# Nanobody substitutions against a bacterial YdhG-like domain-containing protein

Target, a YdhG-like domain-containing protein: MPGWKRQIGQRIDAIVTRVCPDVQKAVKWNTPLYGKEDGRFFAMYCYRNYVQLTFLRGTSLTPVPPVSSKMEGTRYVHIRENDVLDEALIADWIVQASRLPGVKL

Starting nanobody, numbered sequentially along the chain: EVQLVESGGGLVQPGGSLTLSCAASGFTFSISAMAWYRQAPGKKRELVAFITSDGVIAYMDSVKGRFTISRDNAKNSVYLQMNSLRAEDTAVYYCAALDRRKGRTSWGQGTLVTVSS

This is the structural model for those sequences.
């Protein structure tokens, strides 16, 4: 993971850990996955030009994350190198997502 | 119009304490998440503390145990109690409000905290 993507990934991981101290972390398919007993709720993936945050039940969040997915219910956020990271919004989305039923992957 | 007004900054010696306050108006405070950010000279702005409308709280690791975020929905206010201050806590501190309906964060003008021996 390139330096700026690594820094973003570390910041997001720290946010998840802070708001969900009991979160279960795994790496599958070169993708950090975040979950709890009933399944996953959040993931990150590093693309060439952006970091993708995946909210598996994103259509149930308020506000709905902006990027649509072919997978029903799933929404994404794309973070690019020069974006100002809205950590409070991401933290709030993580809190909401952690309270929704998980998704078995 | 969203307004966030910070106060309580100042000069303090290491080990000292300050309380920052943020008075909020122009949005539905009781359902909004609130946060404190800080920006040190030459550094990027970073999240210090976060509180949801129903009381979920998170802190950056370096301030955990020293700083306490709280909110008073009746007064539309959020607070940051800062104890055991260190030189590295020197920064402009910003109050932030998350508008869930618009997906936007609104910012105050900031208040300067200087920790110097």
């Amino acid at each position: 993971m390139p330096g700026w993507k690594r820094q973003i990934g570390q910041r997001i991981d720290a946010i998840v850990t802070r708001v969900c101290p009991d979160v279960q972390k795994a790496v599958k398919w070169n993708t950090p996955l975040y979950g709890k007993e009933d399944g996953r709720f959040f993931a990150m993936y590093c693309y060439r030009n952006y970091v993708q945050l995946t909210f598996l039940r994103g259509t149930s969040l308020t506000p709905v994350p902006p990027v649509s997915s072919k997978m029903e219910g799933t929404r994404y956020v794309h973070i690019r190198e020069n974006d100002v990271l809205d950590e409070a919004l991401i933290a709030d989305w993580i809190v909401q997502a952690s309270r929704l039923p998980g998704v078995k992957l | 119009e969203v307004q966030l007004v910070e106060s309580g900054g100042g000069l303090v010696q290491p080990g000292g304490s300050l309380t920052l306050s943020c008075a909020a108006s122009g949005f539905t405070f009781s359902i909004s998440a609130m946060a404190w950010y800080r920006q040190a000279p030459g550094k990027k702005r970073e999240l210090v503390a976060f509180i949801t409308s129903d009381g979920v709280i998170a802190y950056m690791d370096s301030v955990k145990g020293r700083f306490t975020i709280s909110r008073d929905n009746a007064k539309n206010s959020v607070y940051l109690q800062m104890n055991s201050l260190r030189a590295e806590d020197t920064a402009v501190y910003y109050c932030a409000a998350l508008d869930r309906r618009k997906g936007r964060t609104s910012w105050g003008q900031g208040t300067l905290v200087t920790v110097s021996s």

All structures here are computed, and every effect on binding is a prediction drawn from them rather than a measurement.

## Round 1: p.Asp54Arg/p.Val56Ile/p.Arg100Lys

The binder carrying p.Asp54Arg/p.Val56Ile/p.Arg100Lys is predicted to fall far short of the starting design, which remains the running best. Originally, binder Asp54 in CDR2 forms a salt bridge with target Arg99, and binder Val56 rests on target Val95. In CDR3, Arg100 pairs with target Asp92 and lies against target Thr62 and Gln96. The variant cannot be placed reliably. Repulsion between the new arginine and target Arg99 is plausible, but the three effects are inseparable.

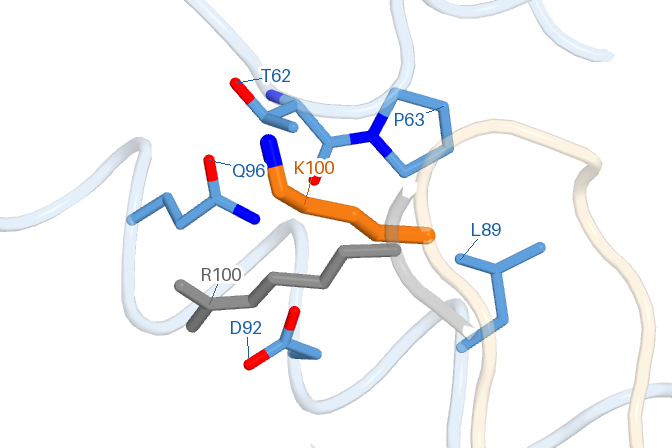
Substitution p.Arg100Lys is overlaid on the earlier pose, with the old side chain gray, the new one orange, and target residues including Thr62, Asp92 and Gln96 blue. Throughout, dashed lines are the polar contacts of just the one model drawn; the discussion ignores those that don't recur across predictions.

## Round 2: p.Thr52Asp/p.Ala58Tyr/p.Arg100Asn

With p.Thr52Asp/p.Ala58Tyr/p.Arg100Asn, the complex is expected to form far less readily, so the starting design stays. Binder Thr52 grazes target Asp92, and binder Ala58 sits against target Arg18. No dependable pose emerges, but the variant may bring a negative charge toward target Asp92 while removing that residue's positive partner.

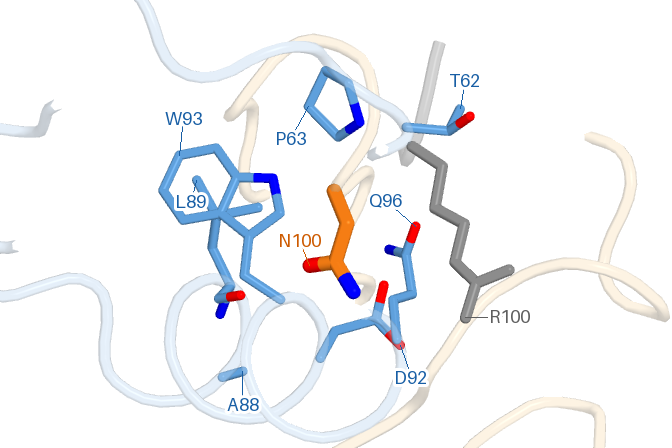
Substitution p.Arg100Asn is overlaid on the earlier pose near target Thr62, Asp92 and Gln96.

## Round 3: p.Ala33Ser/p.Leu98Val/p.Arg100Ser

The prediction for p.Ala33Ser/p.Leu98Val/p.Arg100Ser is a gain in affinity, and this variant becomes the running best. In CDR1, Ser33 hydrogen-bonds to target Asp92, which alanine hardly reaches. Binder Val98 keeps leucine's contacts with target Leu89 and Asp92 and adds Ala88, while the backbone of binder Thr105 gains a hydrogen bond to target Asp86.

Binder Ser100 loses the salt bridge and touches only target Thr62. The new contacts may outweigh that loss, although no single substitution can take the credit.

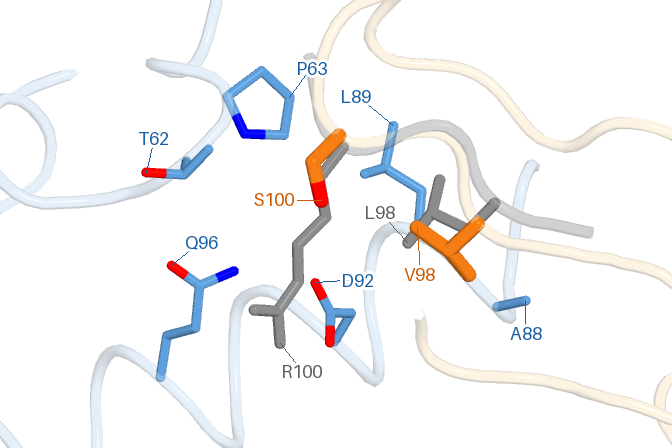
Substitutions p.Leu98Val/p.Arg100Ser appear with target Thr62, Ala88, Leu89 and Asp92.

## Round 4: p.Phe50Val

Placing p.Phe50Val in CDR2 gives a predicted binder far poorer than the running best, and phenylalanine stays. Binder Phe50 spans target Val19, Ala88, Ala91 and Asp92, all in helices. The variant has no trustworthy pose, but valine is probably too small to cover the surface beneath the ring.

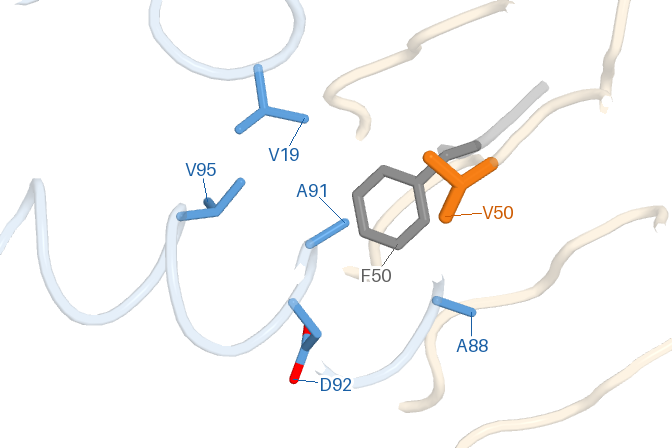
Substitution p.Phe50Val appears with target Val19, Ala88, Ala91 and Asp92.

## Round 5: p.Phe50Leu/p.Ser100Tyr/p.Gly103Ile

Versus the running best, p.Phe50Leu/p.Ser100Tyr/p.Gly103Ile is predicted to bind much worse and is set aside. The binder loses its Phe50 ring and gains bulk at two CDR3 positions: Ser100, which touches target Thr62, and Gly103, which skims target Pro63 and Leu89. Lost packing or crowding could be responsible, but the new contacts are uncertain.

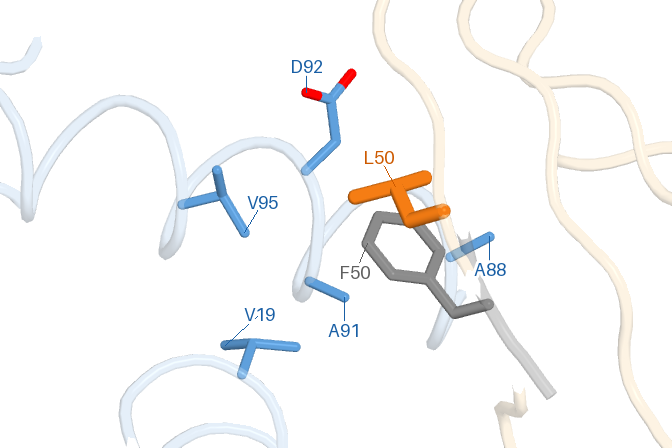
Substitution p.Phe50Leu appears with target Val19, Ala88, Ala91 and Asp92.

## Round 6: p.Thr52Tyr/p.Val98Arg/p.Gly103Leu

On evaluation, p.Thr52Tyr/p.Val98Arg/p.Gly103Leu is computed to bind far more weakly than the running best and is dropped. Binder Thr52 lies against target Val95, and binder Val98 against target Ala88, Leu89 and Asp92. All three replacements are larger, and arginine brings charge to a partly nonpolar patch. Without a reliable pose, poor fit remains an inference.

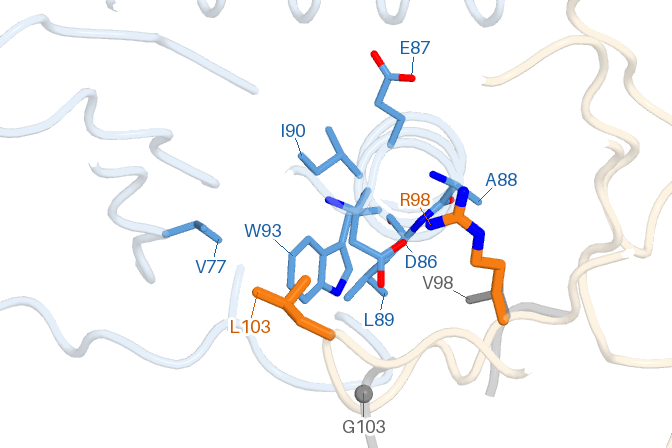
Substitutions p.Val98Arg/p.Gly103Leu are overlaid on the earlier pose near target Asp86, Ala88 and Leu89.

## Round 7: p.Ser33Arg/p.Phe50Tyr/p.Gly103Ile

The binder carrying p.Ser33Arg/p.Phe50Tyr/p.Gly103Ile greatly underperforms the running best in predicted binding and is not kept. Its placement is unresolved. Arginine could in principle pair with target Asp92, but may not fit where binder Ser33 makes its hydrogen bond. Tyrosine also adds a hydroxyl to a ring whose neighbors are mostly nonpolar.

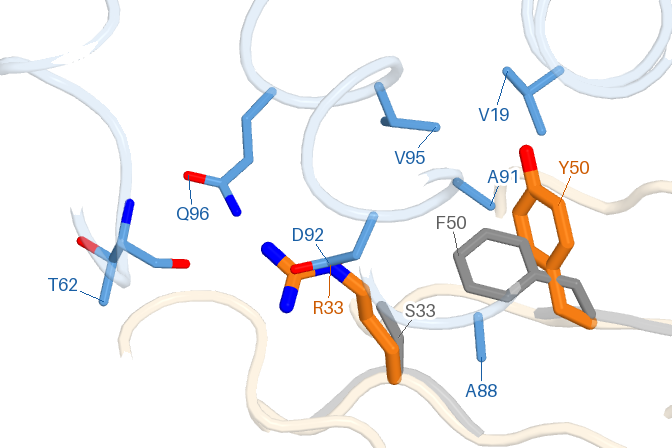
Substitutions p.Ser33Arg/p.Phe50Tyr are overlaid on the earlier pose near target Ala88, Ala91 and Asp92.

## Round 8: p.Asp54Tyr

Upon p.Asp54Tyr, the complex is predicted to form much less readily, so aspartate stays. Neutral, bulky tyrosine cannot reproduce the salt bridge from binder Asp54 to target Arg99. Although the variant yields no credible pose, this lone substitution suggests that the charge pair matters.

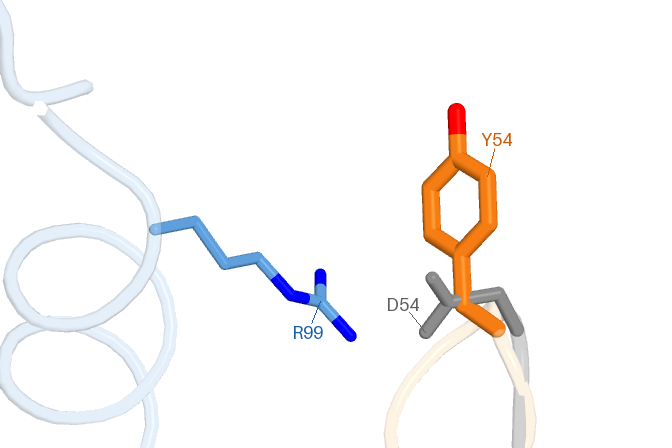
Substitution p.Asp54Tyr is overlaid on the earlier pose beside target Arg99.

## Round 9: p.Ser100Arg

For p.Ser100Arg, the expected result is a gain in affinity, making this the running best. Where serine touches only target Thr62, arginine also reaches target Pro63 and Gln96 and restores the salt bridge to Asp92. Binder Val56 additionally meets target Val19. Arginine's long chain and charged tip appear to suit this site, which implies that round 3 improves despite its serine at position 100.

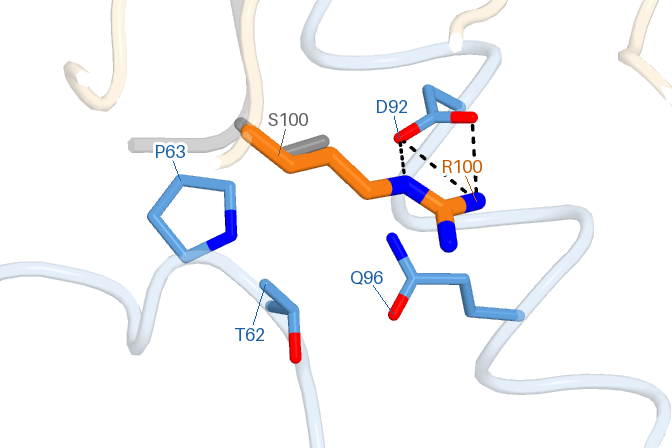
Substitution p.Ser100Arg appears with target Thr62, Pro63, Asp92 and Gln96.

## Round 10: p.Phe50His/p.Val56Phe/p.Tyr59Glu

Introducing p.Phe50His/p.Val56Phe/p.Tyr59Glu gives a far poorer predicted binder, and the running best stands. Histidine makes the ring at binder position 50 smaller and more polar, while phenylalanine may crowd target Val19 and Val95, where binder Val56 fits. Binder Tyr59 only brushes target Arg18. The variant's contacts are too uncertain to single out a cause.

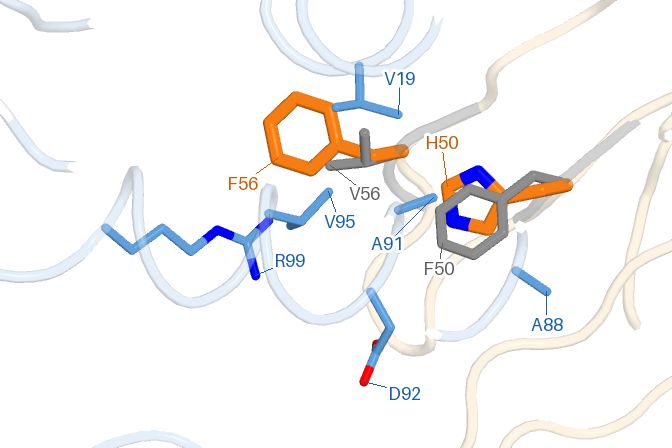
Substitutions p.Phe50His/p.Val56Phe are overlaid on the earlier pose near target Val19, Ala91 and Val95.

## Round 11: p.Asp54Lys

Compared with the running best, p.Asp54Lys is modeled to bind far worse and is discarded. The salt bridge disappears, lysine scarcely touches target Arg99, and binder Val56 loses contact with target Val19. Like charges may repel here, but neutral tyrosine also fares badly, so the missing carboxylate is the likelier common cause.

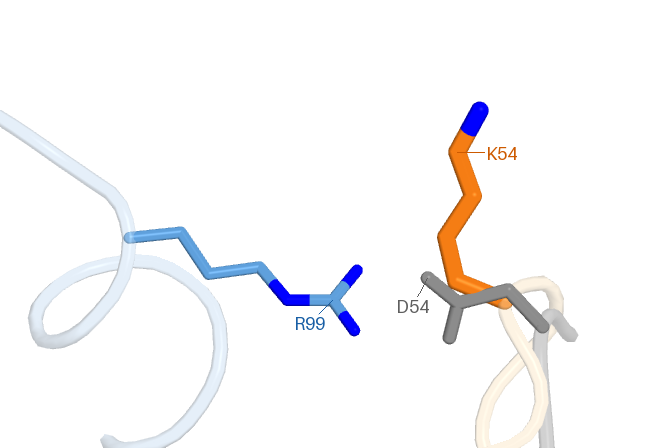
Substitution p.Asp54Lys appears beside target Arg99.

## Round 12: p.Ser33Gly/p.Phe50Tyr/p.Thr105Ala

When evaluated, p.Ser33Gly/p.Phe50Tyr/p.Thr105Ala shows much weaker predicted binding, leaving the running best unchanged. It removes the hydroxyls of binder Ser33 and Thr105, which hydrogen-bond to target Asp92 and Asp86 respectively, and adds one to the binder's Phe50 ring. Any of these could contribute, and no reliable pose distinguishes them.

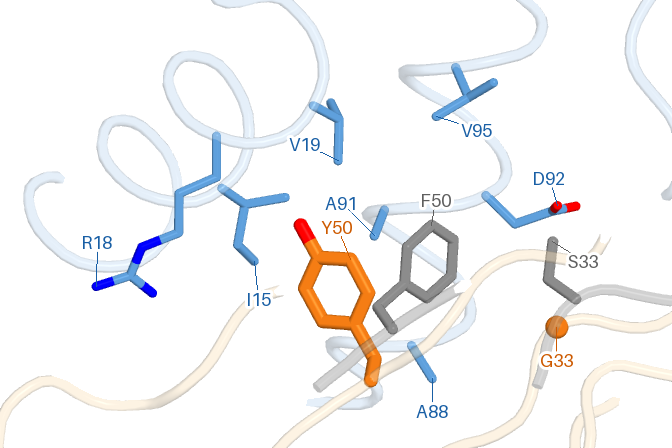
Substitutions p.Ser33Gly/p.Phe50Tyr appear with target Val19, Ala88, Ala91 and Asp92.

## Round 13: p.Thr52Ser/p.Ala58Val/p.Tyr59Glu

The binder carrying p.Thr52Ser/p.Ala58Val/p.Tyr59Glu is predicted to outperform the running best and replaces it. Binder Ser52 keeps the contact with target Val95, while binder Val58 reaches target Ile15 as well as Arg18. Binder Glu59 hydrogen-bonds to target Arg18 through its own backbone, so its charge is not clearly responsible.

In the binder's framework, Tyr37 gains a hydrogen bond to the backbone of target Glu87, and the Leu47 backbone gains bonds to target Arg11 and Glu87. Binder Phe50 loses touch with target Val19. Together, the substitutions may seat the nanobody better.

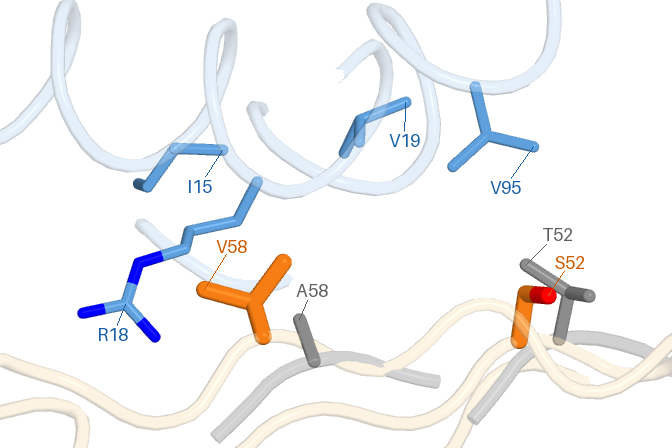
Substitutions p.Thr52Ser/p.Ala58Val appear with target Ile15, Arg18, Val19 and Val95.

## Round 14: p.Arg100Ser

With p.Arg100Ser, the complex is expected to form less readily, and arginine is retained. Serine keeps the contact with target Thr62 but gives up Pro63, Gln96 and the Asp92 salt bridge. Binder Ser33 and Ser52 also lose their packing against target Asp92 and Val95, respectively. The result mirrors round 9 in a different background.

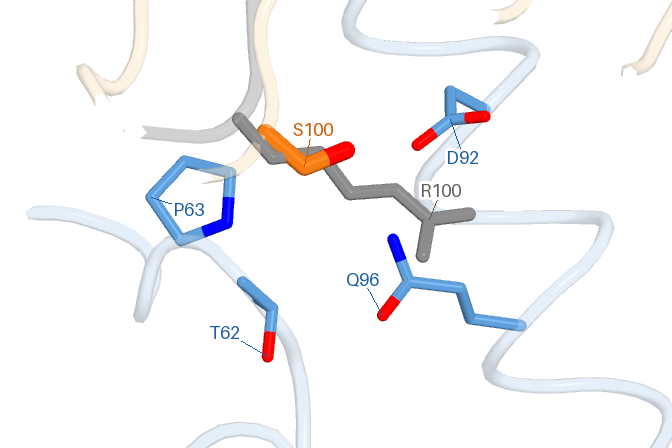
Substitution p.Arg100Ser appears with target Thr62, Pro63, Asp92 and Gln96.

## Round 15: p.Val58Leu

The prediction for p.Val58Leu is a loss in affinity, so valine stays. Both side chains touch target Ile15 and Arg18, so these contacts do not explain the difference. Elsewhere, binder Leu47 loses its backbone hydrogen bond to target Arg11, and binder Met60 parts from target Ile15. The longer leucine may nudge the neighboring framework away.

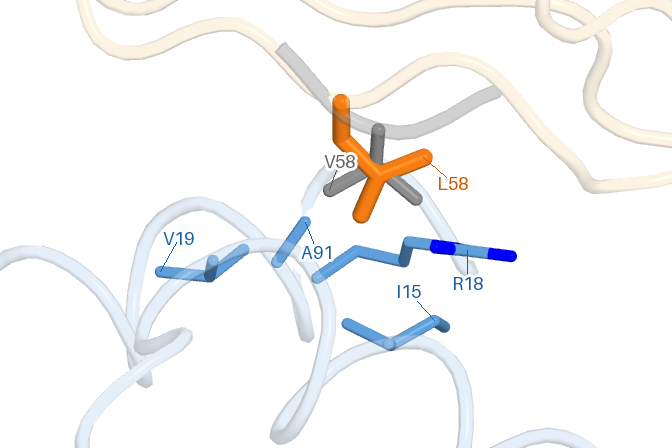
Substitution p.Val58Leu appears with target Ile15, Arg18, Val19 and Ala91.

## Round 16: p.Arg100Asn

Placing p.Arg100Asn in CDR3 yields a poorer predicted binder than the running best, and it is not adopted. Asparagine only grazes target Thr62, Pro63, Asp92 and Gln96, and binder Ser52 loses contact with target Val95. Like serine, it seems to lack the reach and charge this site favors.

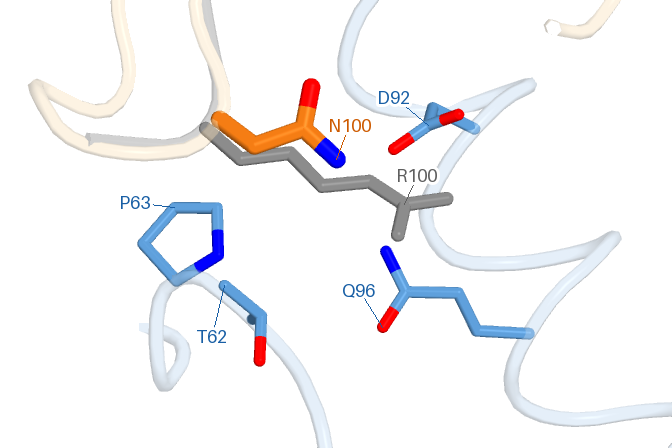
Substitution p.Arg100Asn appears with target Thr62, Pro63, Asp92 and Gln96.

## Round 17: p.Ser52Asp/p.Val58Lys/p.Arg100Glu

Against the running best, p.Ser52Asp/p.Val58Lys/p.Arg100Glu is computed to bind far worse and is rejected. The variant has no dependable pose. In the earlier geometry, glutamate would face target Asp92, lysine would approach target Arg18, and aspartate would adjoin nonpolar target Val95. Each is a plausible mismatch.

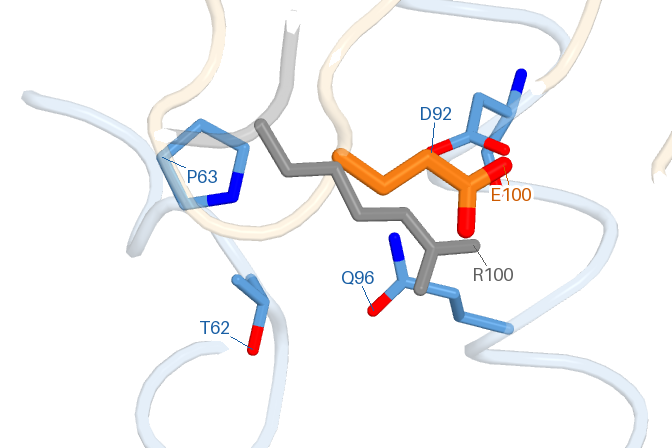
Substitution p.Arg100Glu is overlaid on the earlier pose near target Thr62, Pro63, Asp92 and Gln96.

## Round 18: p.Phe50Val/p.Arg100Lys/p.Gly103Arg

On evaluation, p.Phe50Val/p.Arg100Lys/p.Gly103Arg is predicted to bind far more weakly, and the running best holds. Binder Lys100 preserves the salt bridge to target Asp92 and hydrogen-bonds to the target Thr62 backbone. Binder Arg103 rests on target Pro63 and bonds to the target Val64 backbone.

However, binder Val50 hardly reaches target Ala88 and Ala91, and binder Leu47, Ser52 and Val56 lose contacts with target Arg11, Val95 and Val19, respectively. Given round 4, the added loop contacts probably cannot offset the missing ring.

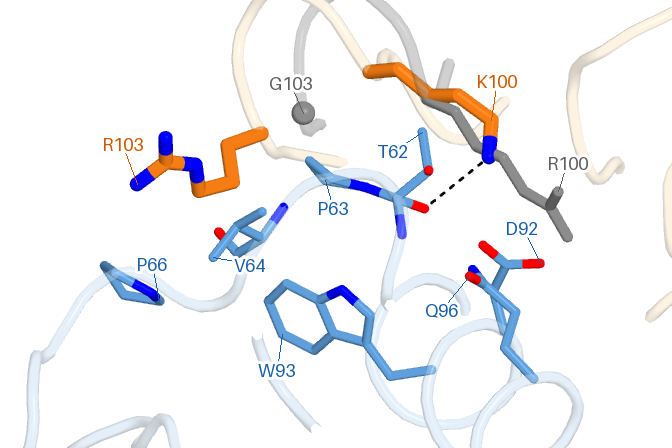
Substitutions p.Arg100Lys/p.Gly103Arg appear with target Thr62, Pro63, Val64 and Asp92.

## The final design: p.Ala33Ser/p.Thr52Ser/p.Ala58Val/p.Tyr59Glu/p.Leu98Val

The round 13 variant is the best overall, with a confidently modeled interface and far better predicted binding than the start.

Final sequence: EVQLVESGGGLVQPGGSLTLSCAASGFTFSISSMAWYRQAPGKKRELVAFISSDGVIVEMDSVKGRFTISRDNAKNSVYLQMNSLRAEDTAVYYCAAVDRRKGRTSWGQGTLVTVSS

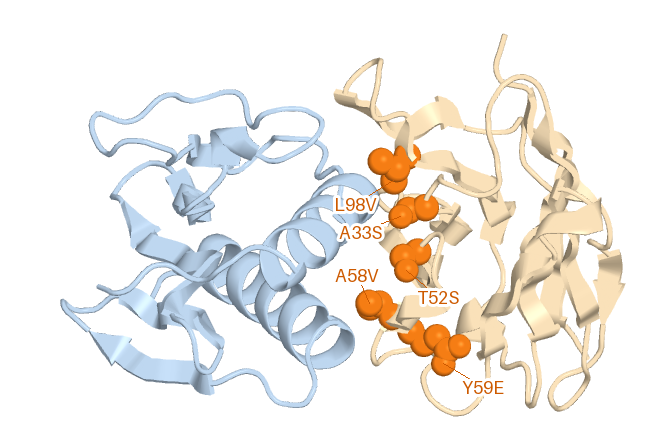
The final complex shows the target in pale blue, the binder in pale orange, and side chains that differ from the start as orange spheres.

## What this target wants from a binder

The predictions most clearly favor three binder residues, each supported by single substitutions. Phe50 supplies a broad nonpolar ring over target Ala88, Ala91, Asp92 and Val95. Asp54 offers a negative charge to target Arg99. Arg100 provides a long, positive side chain that pairs with target Asp92 and reaches the target's Thr62–Pro63 loop.

At binder position 58, compact valine is preferred to leucine against target Ile15 and Arg18. Support for other binder positions comes only from combined substitutions and modeled contacts: small hydroxyl-bearing residues at 33, 52 and 105, and valines at 56 and 98. The binder's framework adds hydrogen bonds through Tyr37 and the Leu47 backbone, and a salt bridge from Asp61 to target Arg18.

In the binder, the predictions disfavor shrinking Phe50, removing the acid at 54 and placing short neutral residues at 100. Combinations that add bulk at the small positions or set like charges face to face also fare poorly.